# Sequential substitutions in an antibody Fv against the ParE protein of *Aminacella lysinilytica*

The target is the plasmid stabilization system protein ParE from *Aminacella lysinilytica*, possibly one domain of it: MGKCSISFASPAKDDIMQIRTYISNVLKNKKAARDTIDIIERAVMSLSEMPERGRKVLDEDIDAQGIRFIIAGNFVIFFRIDAESIIIIRILHNKRNWRELLQGDSKQVKE

The binder is an antibody Fv, numbered sequentially along each chain, and the starting sequence is: VH: EVQLQESGAELMKPGASVKISCKATGYDLDNNLMEWIKQRPGHSLEWIGEILLGLGQAYYNEKVKGKVTFTADASSNTAYMQLSSLTSEDSAVYYCARDDWVIDYWGQGTTLTVSS VL: DIELTQSPATLSVTPGDSVSLSCRASQSVSKLLHWYQQKSHESPRLLIKYASTLMSGIPSRFSGSGSGTDFTLSINSVETEDFGVYFCQQSYDLPSTFGGGTKLDIK

Predicted structure:
Amino acid sequence: MGKCSISFASPAKDDIMQIRTYISNVLKNKKAARDTIDIIERAVMSLSEMPERGRKVLDEDIDAQGIRFIIAGNFVIFFRIDAESIIIIRILHNKRNWRELLQGDSKQVKE
Amino acid sequence: EVQLQESGAELMKPGASVKISCKATGYDLDNNLMEWIKQRPGHSLEWIGEILLGLGQAYYNEKVKGKVTFTADASSNTAYMQLSSLTSEDSAVYYCARDDWVIDYWGQGTTLTVSS
Amino acid sequence: DIELTQSPATLSVTPGDSVSLSCRASQSVSKLLHWYQQKSHESPRLLIKYASTLMSGIPSRFSGSGSGTDFTLSINSVETEDFGVYFCQQSYDLPSTFGGGTKLDIK
């Protein structure tokens, strides 16, 4: 098994930006923002090897087939393995409602 | 340093319930999987399940369906495992363990003895 | 469930001998196979993670190899402190499972 390529879905790119901006600008802590992004980046890059170490999301209430996760500090990295590619789906603080965010299309919340 | 301190040995009668605690120090329980593992005398290790408090997610071995419940208290950084309707088959040492995508730290074990 | 079969069940050796312990999985677990040592009346201790990565503080006489279904823990020149039971564990899929163990005894 060679290294898998890593790509980010648009919501995951937005997630990273929001995390950095919140810590840097709202909490006024640029060092913590840098340290947090570094932890997340290292965890993401580690998925290029042995991505199956991520736990599957097993939930009777959501259809999250094939989605796995790993932890990076206070954040959860949700991803899918697609052939030789790792697709980062979301990067969310562990206190957020990740079930709702993974289940819902961000553009199709109808109630 | 990472440490997991379990509650002390328990002597119980059949049919009772018991709650084993596991206090974590040196890391935040919210950010790591907590594994629970059973070892009967002379037997191998048996995975009971895991909880990730930060995701509100608990996974149980089908073999313990209905017998085991995991809970945790973030404010005290303590995980709990409750076993109900105890039988002699529940007599074992029970470990809590931190899982950082591999089980790297173990509690000292809680010996449970169920006898009539 | 992924079954892990360890062999031999017991291995009697003299200090200074070199040994290999086997763990075979019923299906591929990639490299998500870990080795633990348990001495009498103690908790298990992680020796090797991900088939071959030696944990900090573990003597270099321990090594691991394998991928997929066949894994080996090797101890080069066994010391008296190495006697005990060795377990493999897979974290590839739930439920996580352990092998039956190999007891390393003094001859």

All structures and effects described here are computed, the effects from interface scores; none was measured by experiment.

## Round 1: light Ser91Gly

The first substitution is light Ser91Gly, in CDR-L3, and the variant is a far poorer predicted binder than the parent sequence, which stays unchanged. In the parent, Ser91 only grazes the target's Arg55. With glycine, the model no longer settles on a trustworthy arrangement, so no new contacts can be read. Glycine removes a small polar side chain and adds backbone freedom, which may unsettle the loop.

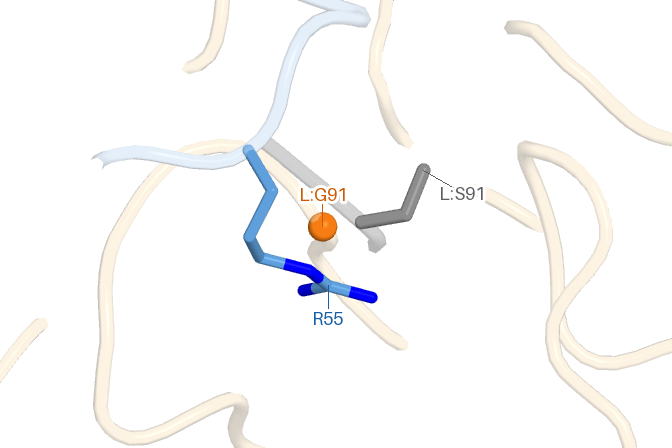
Close-up of light Ser91Gly, with the old side chain in gray, the new one in orange and the target's Arg55 in blue. Each close-up shows one of several predicted models, with close polar atoms joined by dashes; the text counts only contacts that most of the models share.

## Round 2: heavy Leu53Pro

Heavy Leu53Pro, in CDR-H2, scores far below the parent sequence and is not kept. Leu53 has no steady contact with the target, so the loss cannot be traced to a broken contact. The variant's placement on the target is also too uncertain to interpret. Proline restricts the backbone, and a likely explanation is that it disturbs the shape of CDR-H2, whose neighbouring residues do meet the target.

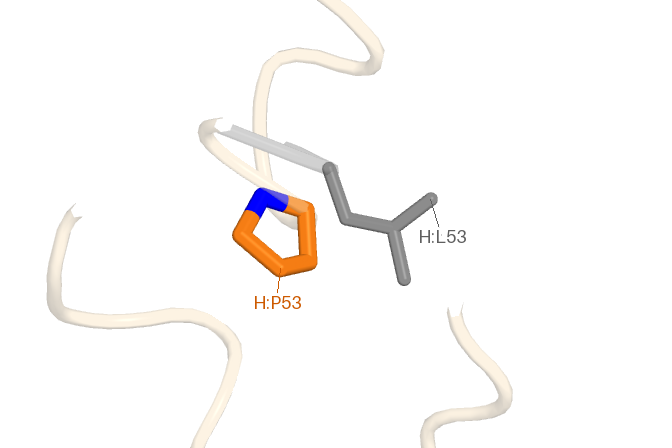
Close-up of heavy Leu53Pro, where no target residue is close enough to be drawn.

## Round 3: light Leu94Ile

Light Leu94Ile, in CDR-L3, leaves the predicted binding about level with the parent sequence, which is retained. Leu94 lies against the target's Arg55, and isoleucine touches it only lightly. Elsewhere, the side chain of heavy Gln57 gains a hydrogen bond to the backbone of the target's Leu58 and packs against that residue. Heavy Asn31 loses packing on Gly73, light Lys31 on Met50 and light Tyr50 on Arg53. The two side chains are similar in size and equally greasy, which probably explains the small effect.

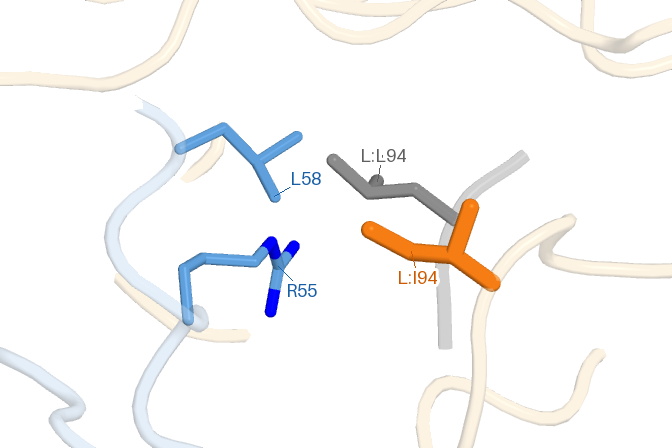
Close-up of light Leu94Ile with the target's Arg55 and Leu58.

## Round 4: light Lys31Thr and light Leu32Arg

Two CDR-L1 substitutions, light Lys31Thr and light Leu32Arg, are made together, and the pair is a far poorer predicted binder than the parent sequence. Neither is carried forward. In the parent, Lys31 packs on the target's Met50, while Leu32 covers Glu52 and Arg53. The model gives no dependable pose for the variant. Arginine at position 32 would bring positive charge towards Arg53, a plausible source of trouble, but the round cannot separate the two changes.

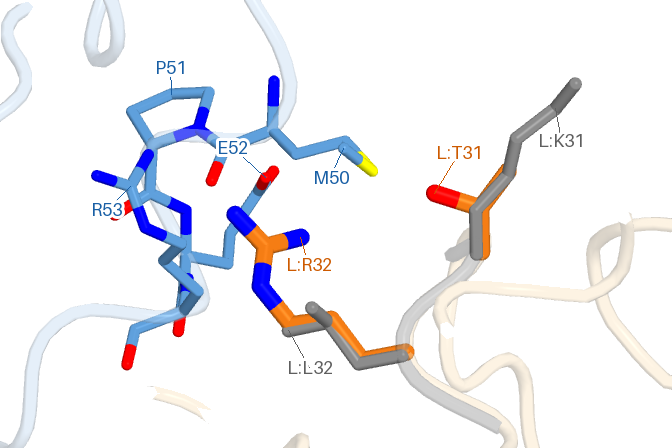
Close-up of light Leu32Arg and light Lys31Thr, laid onto the earlier design's pose, with the target's Met50, Pro51, Glu52 and Arg53.

## Round 5: light Asp93Asn

With light Asp93Asn, in CDR-L3, the predicted binding falls far below that of the parent sequence, and the aspartate stays. Asp93 makes only slight contact with the target's Lys56. Asparagine is nearly the same size but carries no charge, so the loss of a negative charge near this lysine is the likeliest reason. How the variant would sit on the target remains unclear.

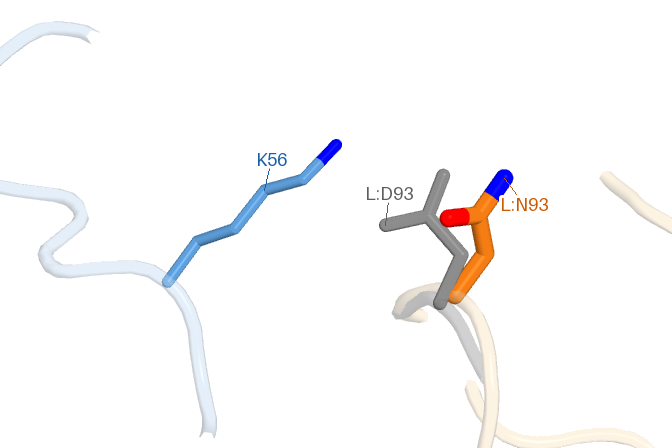
Close-up of light Asp93Asn, laid onto the earlier design's pose, with the target's Lys56.

## Round 6: heavy Tyr59Trp and light Ser30Asp

Heavy Tyr59Trp, in CDR-H2, is combined with light Ser30Asp, in CDR-L1; together they score far below the parent sequence, and both are dropped. The side chain of Tyr59 hydrogen-bonds to the backbone of the target's Lys56 and packs on Leu58, whereas Ser30 has no steady contact. No reliable interface is predicted for the pair. The bulkier tryptophan may fit poorly beside Lys56 and Leu58, though the aspartate could equally be responsible.

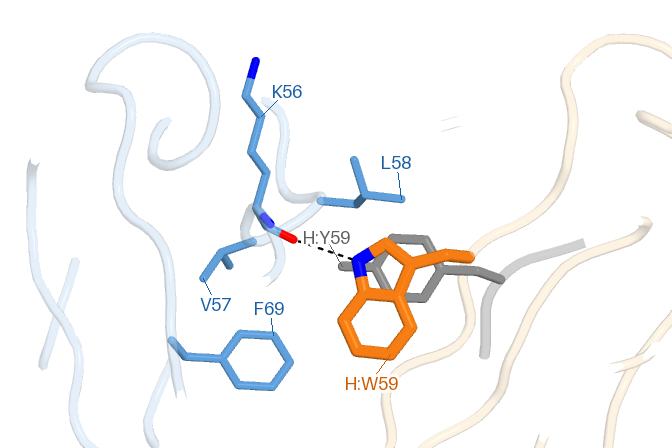
Close-up of heavy Tyr59Trp with the target's Lys56, Val57, Leu58 and Phe69.

## Round 7: heavy Leu52Ala

Heavy Leu52Ala, in CDR-H2, is a better predicted binder than the parent sequence and becomes the new parent. The result is not obvious from position 52 alone: leucine packs on the target's Phe69 and Ile71, while alanine has no steady contact. Its neighbours take up the surface instead. Heavy Leu33 now packs on Phe69 and Ile71, and heavy Leu55 reaches Phe78, although light Lys31 loses Met50. The smaller side chain probably gives these leucines room to approach the strands.

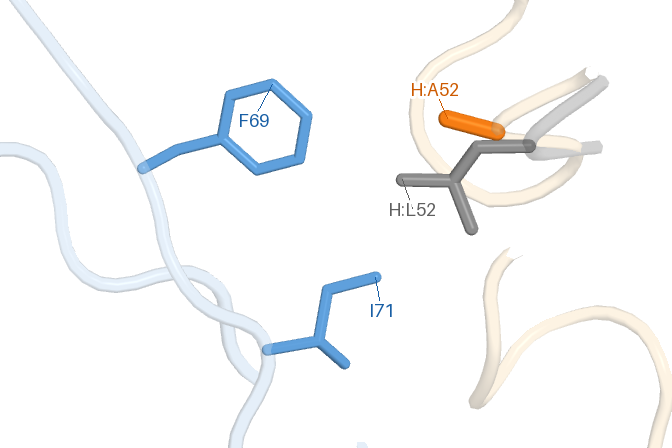
Close-up of heavy Leu52Ala with the target's Phe69 and Ile71.

## Round 8: heavy Leu55Asn

Replacing the leucine at heavy position 55, in CDR-H2, with asparagine (Leu55Asn) gives a far poorer predicted binder than the parent sequence, so the leucine remains. Leu55 packs on the target's Phe69, Val76, Phe78 and Trp98, and its backbone hydrogen-bonds to Trp98. The variant has no pose firm enough to show what replaces these contacts. A polar side chain suits such a greasy, aromatic surface badly, which is the probable cause.

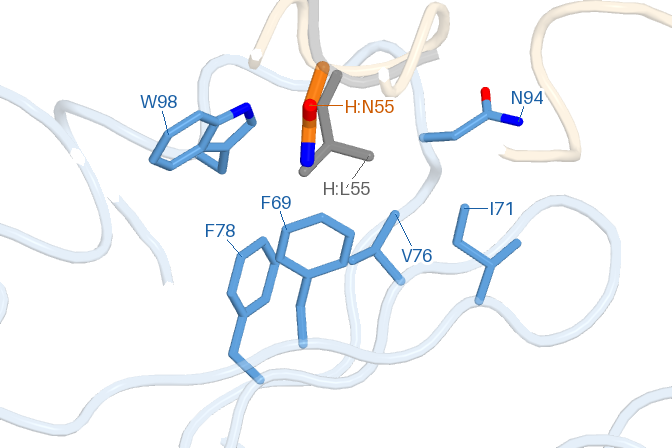
Close-up of heavy Leu55Asn with the target's Phe69, Ile71, Val76, Phe78, Asn94 and Trp98.

## Round 9: heavy Leu33Tyr and light Leu32Arg

Heavy Leu33Tyr, in CDR-H1, is tried with light Leu32Arg, in CDR-L1, and the double variant scores far below the parent sequence. Neither is adopted. Leu33 packs on the target's Arg55, Phe69 and Ile71; light Leu32 packs on Met50, Glu52 and Arg53. The predicted complex is too uncertain to show where the new side chains go. Arginine again adds positive charge beside Arg53, but the larger tyrosine may also contribute, and the two effects are not isolated.

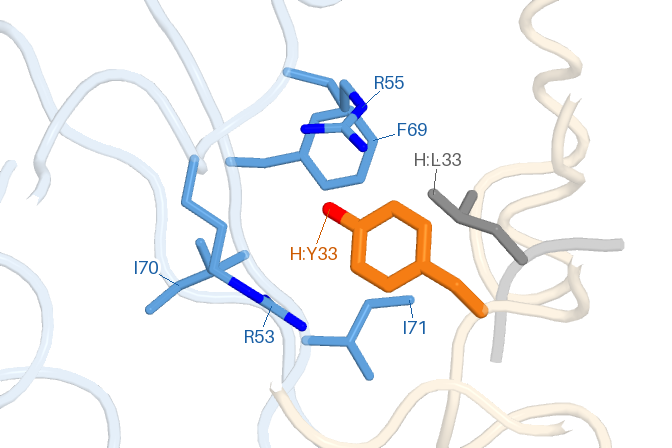
Close-up of heavy Leu33Tyr with the target's Arg53, Arg55, Phe69, Ile70 and Ile71.

## Round 10: light Asp93Gln

Light Asp93Gln, in CDR-L3, is a poorer predicted binder than the parent sequence, which is kept. In the current parent, Asp93 forms a salt bridge with the target's Lys56; glutamine has no steady contact. Heavy Tyr59 gains packing on Arg55, and the backbone of heavy Trp101 gains a hydrogen bond to Arg53. Against that, heavy Leu33 loses Phe69, heavy Glu35 its salt bridge with Arg55, and heavy Leu55 its backbone bond to Trp98. As with asparagine, the missing negative charge is the simplest explanation.

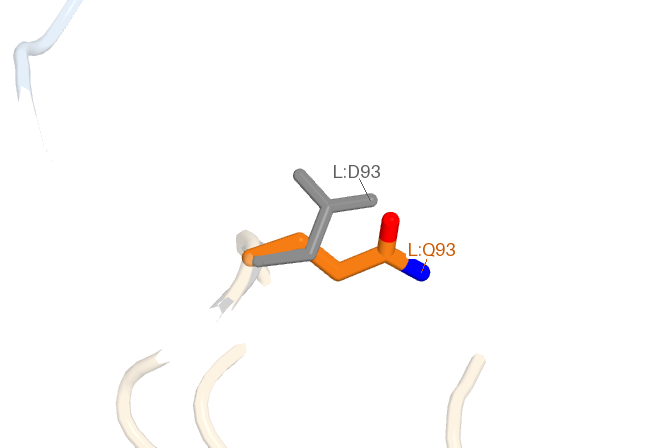
Close-up of light Asp93Gln, with the old binder laid onto the new pose and no target residue close enough to be drawn.

## Round 11: heavy Leu55Lys and light Tyr50Phe

The pair heavy Leu55Lys, in CDR-H2, and light Tyr50Phe, in CDR-L2, scores far below the parent sequence and is set aside. Leu55 still covers the target's Phe69, Val76, Phe78 and Trp98, while light Tyr50 packs on Met50 and Arg53. The variant's binding arrangement cannot be predicted with confidence. A charged lysine among greasy residues is a likely problem, in keeping with the asparagine result at this position, but the share due to Tyr50Phe is unknown.

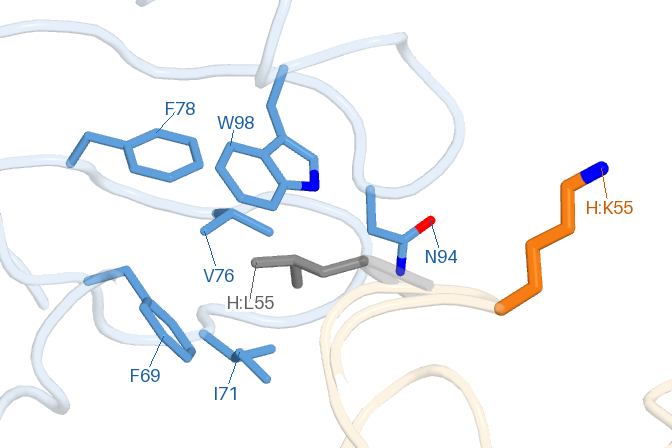
Close-up of heavy Leu55Lys, laid onto the earlier design's pose, with the target's Phe69, Ile71, Val76, Phe78, Asn94 and Trp98.

## Round 12: heavy Glu50Tyr and heavy Gly56Trp

Heavy Glu50Tyr and heavy Gly56Trp, both in CDR-H2, together make a poorer predicted binder than the parent sequence, and neither is retained. Glu50 packs on the target's Arg55 and forms a salt bridge with it; tyrosine keeps only the packing. Gly56 skims Arg99, and tryptophan finds no steady contact. Hydrogen bonds from heavy Asp30 and Asn31 to Asn94, and from Asn31 to Asn74, also disappear. Losing the charge opposite Arg55 probably matters, but the tryptophan's effect is not separated from it.

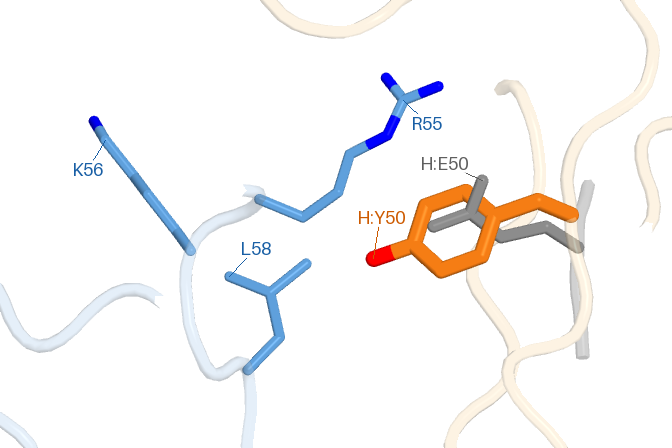
Close-up of heavy Glu50Tyr with the target's Arg55, Lys56 and Leu58.

## Round 13: heavy Asp30Phe and heavy Asn32Ala

With heavy Asp30Phe and heavy Asn32Ala, both in CDR-H1, the variant scores above the parent sequence, and both substitutions are carried forward. The contacts do not explain the gain. Asp30 had a salt bridge with the target's Lys95 and a backbone hydrogen bond to Asn94; Phe30 merely brushes Ile71 and Asn94. Position 32 touches Ile71 lightly before and after. Which substitution helps, or whether both do, stays open.

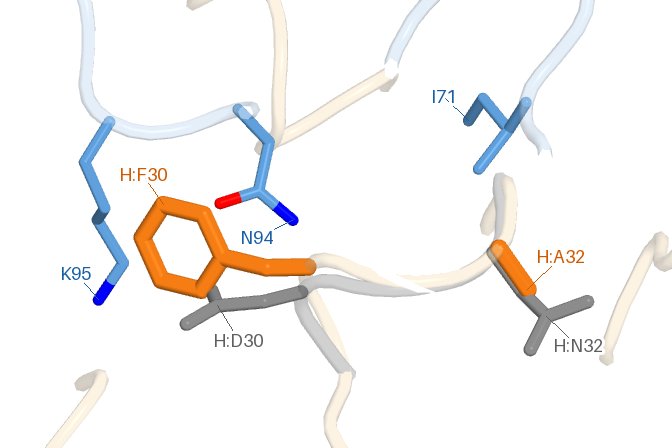
Close-up of heavy Asp30Phe and heavy Asn32Ala with the target's Ile71, Asn94 and Lys95.

## Round 14: light Ser91Lys

Light Ser91Lys, in CDR-L3, is a poorer predicted binder than the parent sequence, so serine stays. Ser91 lightly touches the target's Glu52 and Arg55, whereas lysine places a positive charge close to positively charged Arg55. Repulsion between them is the probable reason. Heavy Leu33 also loses its packing on Arg55, and the hydrogen bond to the backbone of Lys56 passes from the side chain of heavy Gln57 to that of heavy Tyr59.

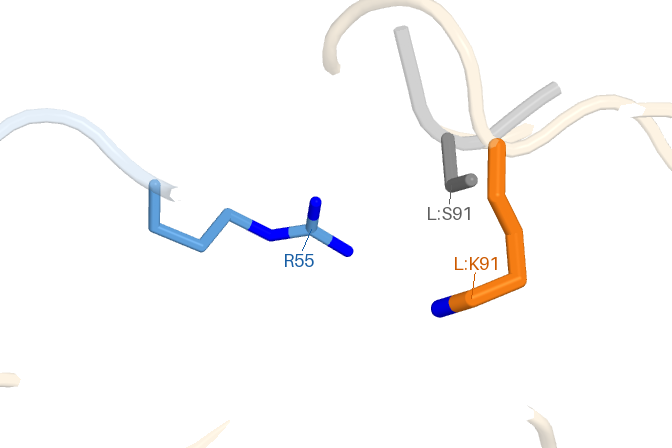
Close-up of light Ser91Lys with the target's Arg55.

## Round 15: heavy Gln57Val

Heavy Gln57Val, in CDR-H2, scores about the same as the parent sequence and is not carried forward. The side chain of Gln57 hydrogen-bonds to the backbone of the target's Lys56 and Leu58 and packs on Val57 and Leu58. Valine packs on Trp98 instead. Heavy Tyr59 picks up the bond to the backbone of Lys56, while heavy Asn31 loses one to Asn74. Greasy contact with Trp98 may offset the lost polar contacts.

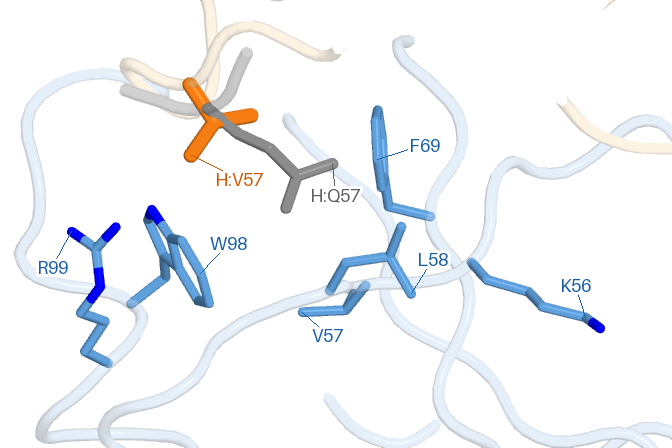
Close-up of heavy Gln57Val with the target's Lys56, Val57, Leu58, Phe69, Trp98 and Arg99.

## Round 16: heavy Gly54Val

Heavy Gly54Val, in CDR-H2, is a better predicted binder than the parent sequence and is adopted. Gly54 barely meets the target's Val76 and Asn94; valine packs on both and on Ile71. Neighbouring Leu55 gives up its packing on Val76. The added greasy side chain plausibly accounts for the gain by covering more of the strand surface.

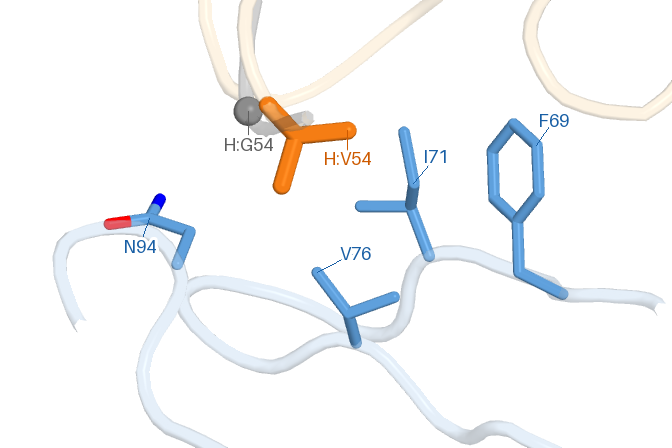
Close-up of heavy Gly54Val with the target's Phe69, Ile71, Val76 and Asn94.

## The final sequence

The best design overall is the one reached with Gly54Val. It carries heavy Leu52Ala, Asp30Phe, Asn32Ala and Gly54Val, and is a far better predicted binder than the starting sequence, with moderate confidence in its modelled interface: VH: EVQLQESGAELMKPGASVKISCKATGYDLFNALMEWIKQRPGHSLEWIGEIALVLGQAYYNEKVKGKVTFTADASSNTAYMQLSSLTSEDSAVYYCARDDWVIDYWGQGTTLTVSS VL: DIELTQSPATLSVTPGDSVSLSCRASQSVSKLLHWYQQKSHESPRLLIKYASTLMSGIPSRFSGSGSGTDFTLSINSVETEDFGVYFCQQSYDLPSTFGGGTKLDIK

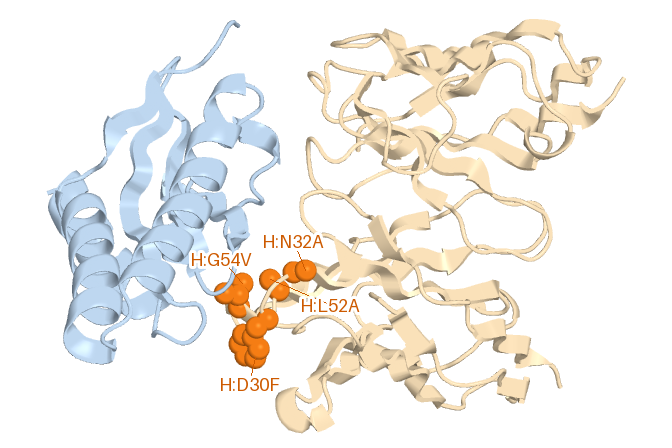
The whole final complex, with the target in pale blue, the binder in pale orange and the side chains that differ from the start as orange spheres.

## What this target wants from a binder

The predictions favor a greasy heavy-chain surface against the target's strands. Heavy position 55 needs leucine, which packs on Phe69, Phe78 and Trp98; asparagine alone fails there, and lysine fails in company. Valine suits position 54, and a small alanine suits position 52. Proline at position 53 is best avoided.

Around the target's basic loop, acidic side chains fit. Light Asp93 should keep its charge near Lys56, since both uncharged replacements score lower. Heavy Glu35, Glu50 and Asp99 all form salt bridges with Arg55 in the final model, although only Glu50 was varied, and then alongside Gly56Trp. Light position 91 favors serine over glycine or lysine.

Some positions are less settled. Light Leu32 packs on Met50, Glu52 and Arg53, and arginine there appears only in failing pairs, so caution is reasonable but not proof. The same doubt covers heavy Leu33 and Tyr59. Phenylalanine at heavy 30 and alanine at heavy 32 are favored only as a pair. Light Leu94 and heavy Gln57 tolerate the greasy replacements tried, with little predicted change.